Designing an antibody against a Breoghania monooxygenase family protein

Let us begin with a tryptophan. It lies on a strand of our target, an antibiotic biosynthesis monooxygenase family protein from Breoghania sp., within a largely hydrophobic patch bordered by helices and loops. Our starting antibody Fv reaches it with a phenylalanine.

Here is the target: MSNLFSIVEITIKPQQRGAYLDPLRELLRKGATSGAFLSQKIHINPRKPSTVVVTLRWTSEEAMRAFQNSDLIHDFLNETAGCLAGPSIYKTFTIESEQTLL

And here is the starting design: VH: QVQLVQSGAEVKKPGASVKVSCKASGYNFLREFIHWVRQAPGQGLEWIGEFYVGSGFTNYNEKFKSKATMTVDTSTNTAYMELSSLRSEDTAVYYCASREIGIFYFTDDYWGQGTLVTVSS VL: DIQMTQSPSSLSASVGDRVTITCSASSSIEAVYWYQQKPGKAPKLLIYDASTLQSGVPSRFSGSGSGTDYTFTISSLQPEDIATYYCQQRYDDPSTFGQGTKVEIK

Co-folded model of the target and the binder:
């Protein structure tokens, strides 16, 4: 079980958010089906329409590397390049503690 | 490290065309997002357009849509911008700049050295 | 098109001075990019997303702002900081630059 957690902040052209989110959902669905993630979430901020955040808990370091280097990523970038307004910010952490509250 | 090397200075007459090249080295050209920017003498920077190599996506500043044509040659890792129907106000330094795109790593902008295009009768 | 207006157009300051440049957008935008251009050279990106320093950029450079008003600051001007500085917005097509601010040493 991996404690690897990543945050990706993606900067898009605000008018292209819908065109970006559809392929992004499909990319993450395919990654989940291939066993890349223990969890994945897409976050938006209504006050910052250019910002999309993805949070990922990886199955393993090997799974993370395999997904990041996959043809899925290449195809996704080719489909969505026109939506981008700037660089992505990418940070990876080890989860120190976690508690699920009901 | 990415390097962008542009073609040399050009002198053209009004009505002619010019094709500026921008050769990339060092990284995966298929993931490069190429921008073209011009700077007239003593003036500021003006964005011409962008080209994503991997898909052929283009986005032109409307001001330049009938003036500029961006292309790439993936066999030589070279981006091109052709300027048509040159006029004296097209005299400028033309820059290419690139950013490798991705969602799982940070990337930097890399700039070519610039190509001076002079249009005079 | 979103017009970007920089102030001042030029300035002259002493080594060690705090230098401030502003960039105003004609309508609200998400952030700006700040570039340094030395004579005869291509622009160099210093700051993206209004406030984030590019790798390798000295900490004396900083940026702030939101909406229509953005600020670029050099906390202690150095001789190698002589250049023209540009802001850019990339969020609304076409991307546009400010007219530039020339910084000189007294």

The tryptophan is target W58, and the phenylalanine is heavy F104 in CDR-H3, which also meets target V8, L56, F67, Q68, I73 and Y90. Heavy CDR-H1 and CDR-H2 lie against the helical target residues from L77 to G82. The light chain covers the loops around target P14, S50 and A85, while heavy E50 and light D93 form salt bridges with target K13.

Numbering runs sequentially along each chain, not by an antibody scheme. Every structure and binding effect here, however believable, comes from computation rather than measurement. At each step, a script mutates the best design so far, which we call the template.

Step 1. Heavy R31→I in CDR-H1 and heavy R99→M in CDR-H3 give a far poorer predicted binder. In the template, these arginines rest against target L77 and P87, respectively. Both mutations trade a positive charge for a hydrophobic side chain, but the variant cannot be placed reliably on the target, so we cannot say which does the damage.

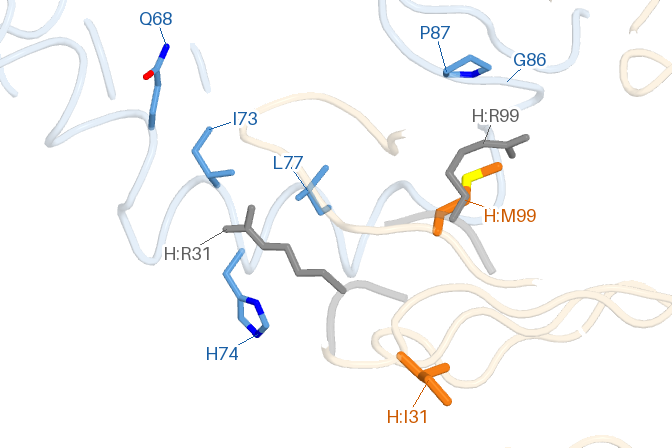
Heavy R31→I and R99→M are overlaid on the template's pose near target L77 and P87, with old side chains gray, new ones orange and target residues blue. Only one of the repeated predictions is pictured each time, with dashes for its possible hydrogen bonds; the text goes by what most predictions agree on, which may be fewer bonds.

Step 2. With light D92→Y in CDR-L3, predicted binding is stronger. The aspartate has no lasting contact with the target, whereas the tyrosine lies against target P14 and Q15. Aromatic rings pair well with proline, and that added surface probably explains the gain. This variant becomes the template.

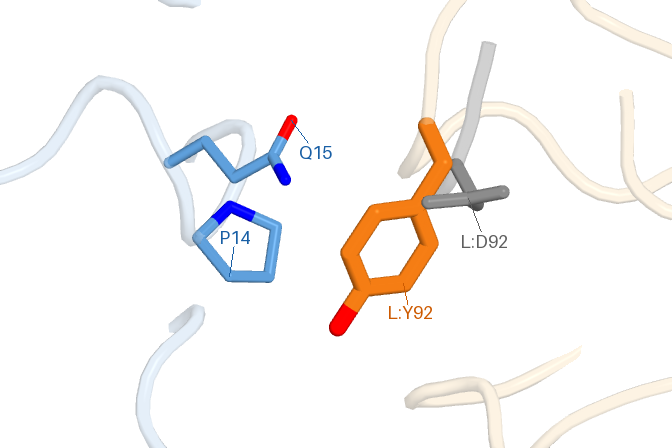
Light D92→Y is shown beside target P14 and Q15.

Step 3. Heavy F57→Y in CDR-H2 comes with light E30→D in CDR-L1, and computed binding goes up. Either ring at heavy 57 covers target G82. At light 30, glutamate touches target P49 and S50, while the shorter aspartate touches K48 and S50 and hydrogen-bonds to both the backbone and side chain of S50. Elsewhere, heavy Y52 gains a hydrogen bond to target N78, and contacts with target L56 and T11 drop away. The closer polar fit is a plausible cause, though neither mutation is tested alone. We keep both.

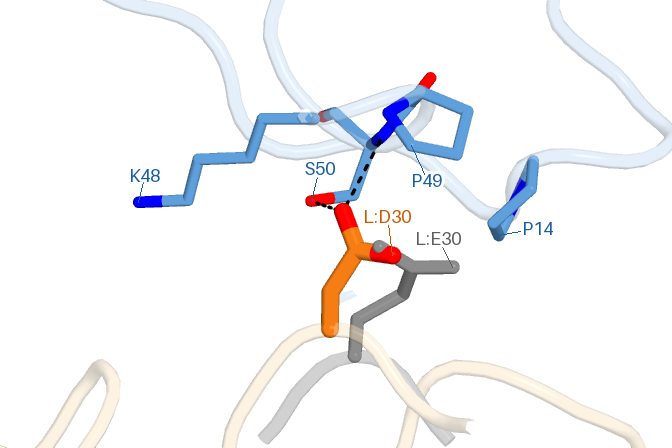
Light E30→D is shown with target P14, K48, P49 and S50.

Step 4. The combination of heavy Y52→F, heavy I103→F and light T52→R outperforms the template in silico. Heavy F52 gives up the hydrogen bond to target N78 but still sits against N78 and A81. At heavy 103 in CDR-H3, isoleucine reaches only target F76, while phenylalanine adds V8, I10, L24 and I73. In CDR-L2, light R52 makes a salt bridge with target E9 and leans on I89, where threonine had no steady partner. Fuller hydrophobic packing and the new charge pair may together outweigh the losses, which include the backbone hydrogen bond from heavy G102 to target S88. All three mutations carry forward.

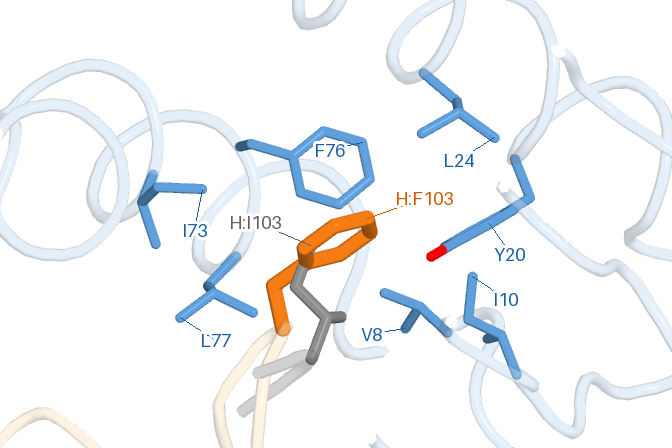
Heavy I103→F is shown among target V8, I10, L24, I73 and F76.

Step 5. Heavy R99→W, I101→A and T107→S, all in CDR-H3, make predicted binding much weaker. In the template, heavy R99 grazes target G86 and P87, heavy I101 rests on target A81, and heavy T107 has no stable contact. Adding bulk at one position while removing it at others could reshape the loop, but we have no trustworthy model of the complex to check. The template stays.

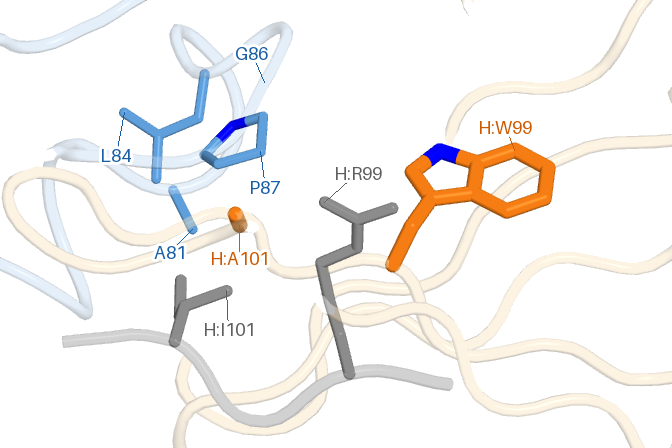
Heavy I101→A and R99→W are overlaid on the template's pose near target A81, L84, G86 and P87.

Step 6. When heavy R99→W is paired with heavy Y105→K, computed binding goes down sharply. Heavy Y105, also in CDR-H3, has no steady target contact to lose, and the variant's position is too uncertain to interpret. The tryptophan shared with step 5 is a suspect, but it has not been isolated. Neither mutation is kept.

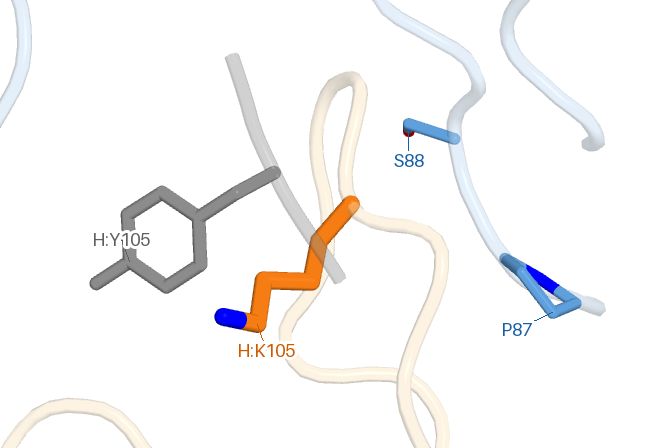
Heavy Y105→K is overlaid on the template's pose near target P87 and S88.

Step 7. Light D30→E with light R90→S yields a poorer predicted binder. The glutamate touches target K48, P49 and S50 and still hydrogen-bonds to the serine's side chain, but the bond to its backbone is gone. Light 90, in CDR-L3, only brushes target K13 and A85 as either residue, and light Y92 loses target Q15. An extra methylene may put the carboxylate out of register, although removing the arginine could also matter. We keep the template.

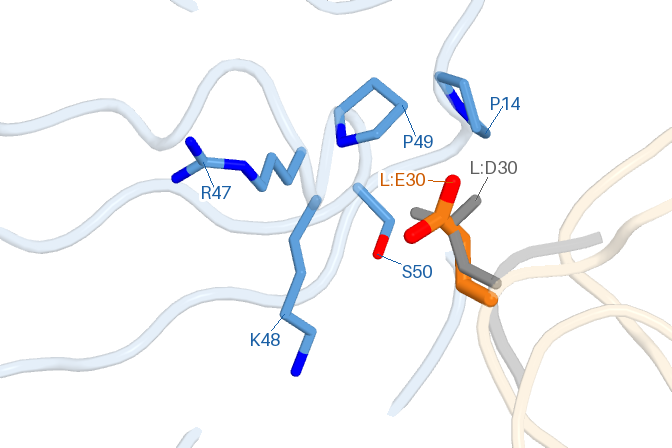
Light D30→E is shown with target P14 and the stretch from R47 to S50.

Step 8. A variant with heavy F52→L and S55→W underperforms badly in silico. In the template, both CDR-H2 residues lie against target N78, and heavy F52 also meets target A81. Perhaps this helix face needs the flat ring at heavy 52, or has no room for tryptophan at heavy 55. Without a dependable structure, those remain guesses, and both mutations are dropped.

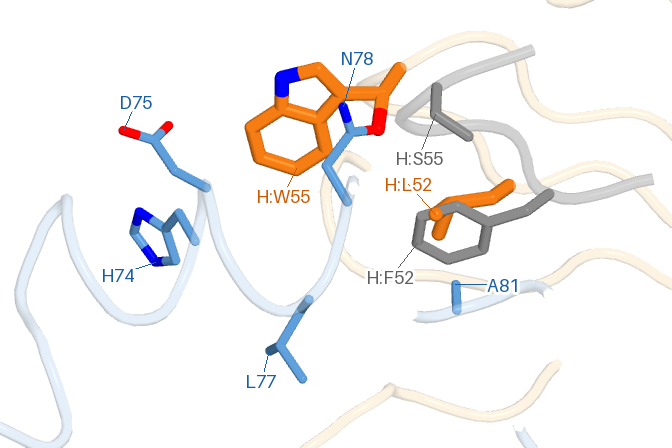
Heavy F52→L and S55→W are shown near target H74, D75, L77, N78 and A81.

Step 9. With heavy R99→W, Y105→K and F106→Y together, predicted binding is far weaker. In the template, heavy F106 sits against target P87 and S88. Giving it a hydroxyl does not rescue the pair from step 6, and again no credible arrangement of the complex emerges. Nothing carries forward.

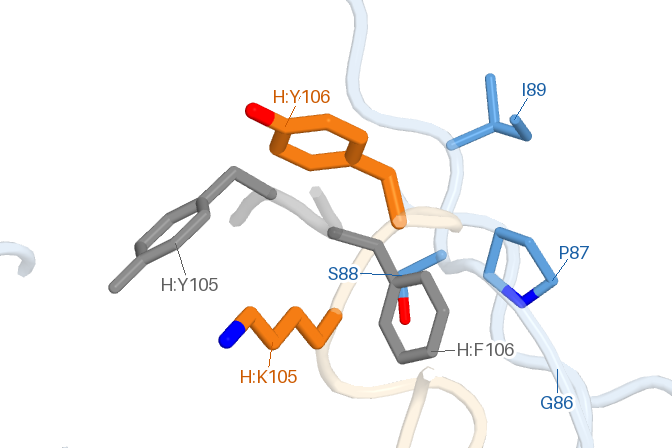
Heavy F106→Y and Y105→K are overlaid on the template's pose beside target G86, P87, S88 and I89.

Step 10. Heavy R99→W alone produces a much poorer predicted binder. The antibody again has no well-defined position, so in this template the tryptophan is enough to cause the drop, and it could account for steps 5, 6 and 9. Since the arginine only skims target G86 and P87, the trouble may lie in how the surrounding loop accommodates a rigid, bulky ring. The template is unchanged.

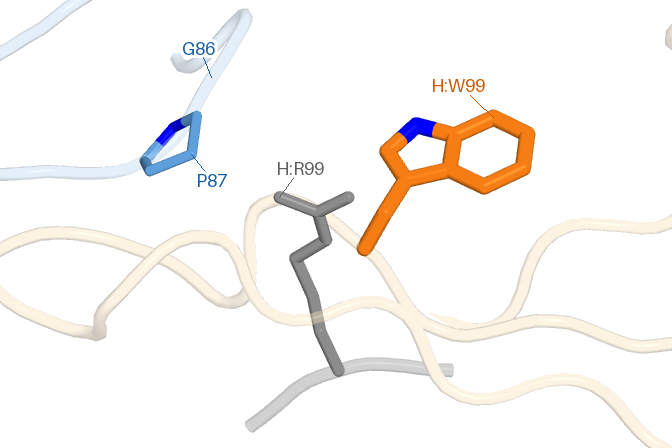
Heavy R99→W is overlaid on the template's pose next to target G86 and P87.

Step 11. Heavy F52→Y, Y57→L and F106→Q, together with light Y33→T, send computed binding down steeply. Heavy Y52 recovers its hydrogen bond to target N78. However, heavy L57 scarcely reaches target G82, and heavy Q106 exchanges packing against target P87 and S88 for a faint touch of S88 and I89. Light 33 loses its hydrogen bond to the backbone of target A85, and heavy S55 leaves target N78. Removing three aromatic rings probably costs more than the restored bond returns, and we discard the set.

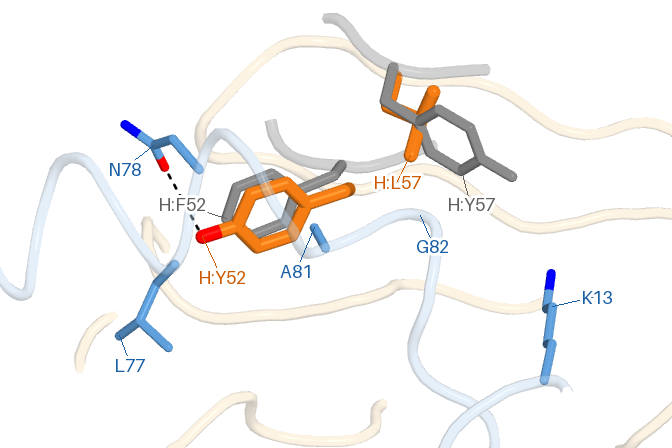
Heavy F52→Y and Y57→L are shown with target K13, L77, N78, A81 and G82.

Step 12. Heavy L30→T, R99→W, F106→Y and D108→P together make a better predicted binder. The tryptophan now settles against target G86 and P87, heavy Y106 keeps P87, and heavy I101 gains target L77, while light D30 loses target P49. Neither heavy 30, in CDR-H1, nor heavy 108, in CDR-H3, holds the target before or after. So why is tryptophan now tolerated? Proline restricts the backbone and might shape CDR-H3 to accept it, or heavy R99 and D108 might be a charge pair best replaced together. No variant separates these effects, and all four mutations enter the template.

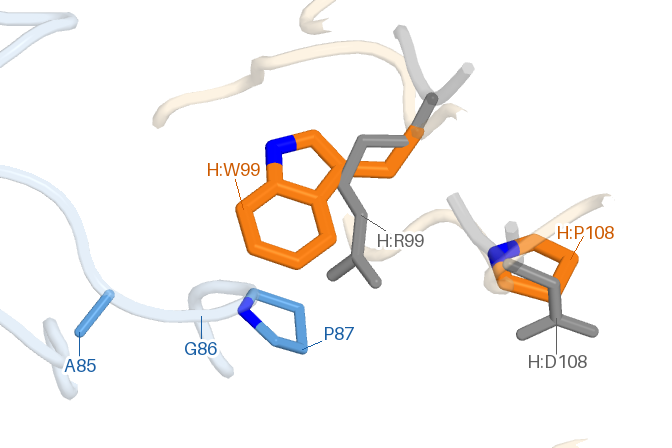
Heavy R99→W and D108→P are shown near target A85, G86 and P87.

Step 13. Combining heavy I101→A, heavy Y106→F and light D30→E gives a design that greatly underperforms in silico. Heavy I101 spans target L77, A81 and L84, whereas alanine only grazes L84, G86 and P87. Heavy F106 slips off target P87, and light E30 again misses the backbone of target S50. Light Y33 loses its bond to target A85 and light Y92 loses target Q15, though heavy F103 picks up target V54. Thinner hydrophobic packing is a likely contributor, but the blame cannot be divided. The template stands.

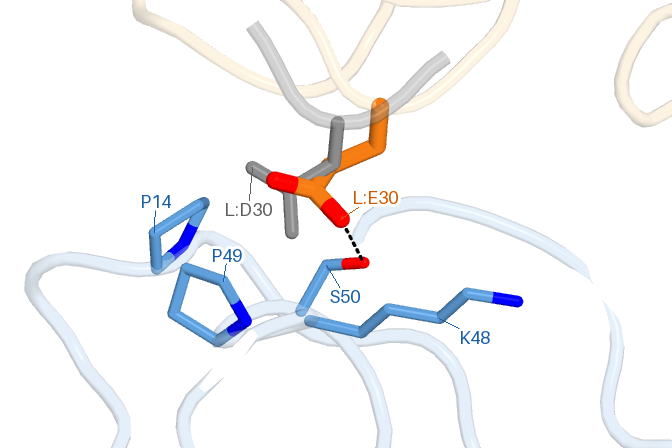
Light D30→E is shown beside target P14, K48, P49 and S50.

Step 14. With heavy Y105→K on its own, predicted binding is weaker. The tyrosine only brushes target S88 and Y90, the lysine brushes just S88, and heavy F104 even gains target L56. These contacts do not explain the decline, though the ring may help support the loop. The tyrosine stays.

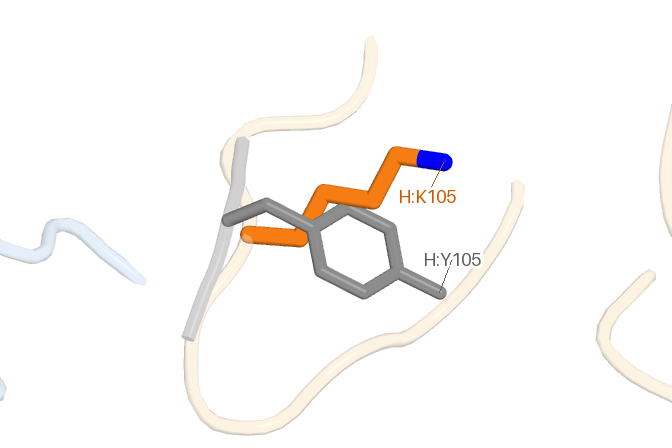
Heavy Y105→K is shown with no target residue close enough to draw.

Step 15. After heavy E32→A in CDR-H1 and heavy T107→S in CDR-H3, computed binding goes up. Heavy 32 has no steady target contact in either form, and heavy 107 remains at the fringe of target P87. Elsewhere, heavy Y57 gains a hydrogen bond to target K13, while heavy F103 loses target I73 and light Y33 loses its bond to target A85. The benefit seems indirect, and the contacts do not settle its source. Both mutations are retained.

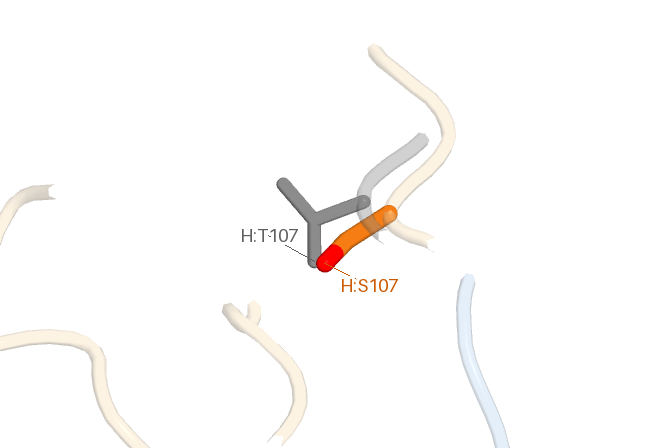
Heavy T107→S is shown with no target residue near enough to appear.

Step 16. Heavy Y57→W, heavy S107→T and light D30→S result in a poorer predicted binder. Heavy W57 still covers target G82 but lacks the hydrogen bond to K13. Light S30 bonds to the side chain of target S50 but gives up its backbone and the contact with K48. The salt bridge between light D49 and target K48 also disappears, while heavy 107 still only grazes target P87. The lost polar contacts plausibly explain the result, and the template stays.

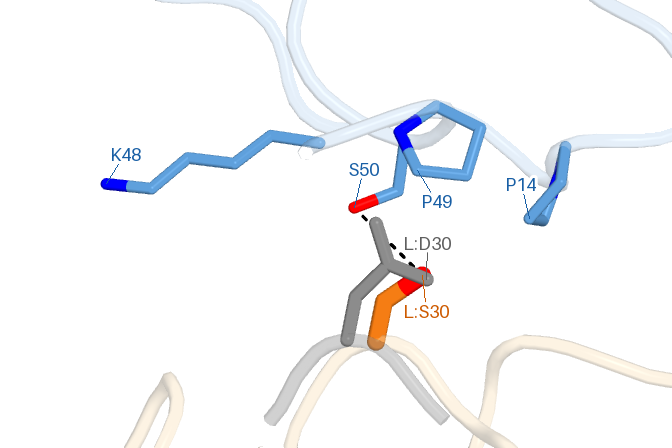
Light D30→S is shown with target P14, K48, P49 and S50.

The best design overall is the template from step 15, a far better predicted binder than the start, with a confidently modelled interface. It carries heavy L30→T, E32→A, Y52→F, F57→Y, R99→W, I103→F, F106→Y, T107→S and D108→P, plus light E30→D, T52→R and D92→Y.

Here is its sequence: VH: QVQLVQSGAEVKKPGASVKVSCKASGYNFTRAFIHWVRQAPGQGLEWIGEFFVGSGYTNYNEKFKSKATMTVDTSTNTAYMELSSLRSEDTAVYYCASWEIGFFYYSPDYWGQGTLVTVSS VL: DIQMTQSPSSLSASVGDRVTITCSASSSIDAVYWYQQKPGKAPKLLIYDASRLQSGVPSRFSGSGSGTDYTFTISSLQPEDIATYYCQQRYYDPSTFGQGTKVEIK

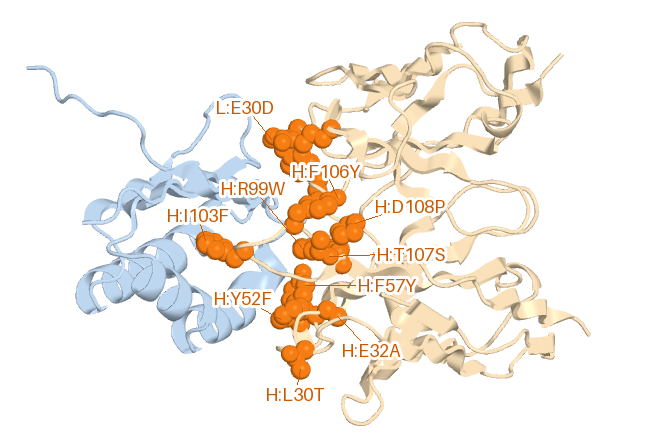
The whole final complex is shown with the target pale blue, the binder pale orange and side chains that differ from the start as orange spheres.

So what does this target want? The predictions favor a hydrophobic, aromatic CDR-H3. Phenylalanines at heavy 103 and 104 fill the region around target V8, W58 and F76, isoleucine at heavy 101 spans target L77, A81 and L84, and heavy W99 and Y106 meet target P87. In CDR-H2, they favor a ring at heavy 52 and a small serine at heavy 55 against target N78, with tyrosine at heavy 57 reaching target G82 and K13.

Around that core, they favor light Y92 on target P14, the one gain traced to a single mutation, and a short aspartate at light 30 that reaches the backbone of target S50. Charges are matched as well: light R52 with target E9, light D49 with target K48, and heavy E50 and light D93 with target K13.

The predictions argue against lysine at heavy 105, and against tryptophan at heavy 99 without accompanying mutations such as those of step 12. Less certainly, because the mutations came in groups, they also disfavor shrinking heavy 101, enlarging heavy 55, placing glutamate or serine at light 30, and stripping aromatic rings from the interface.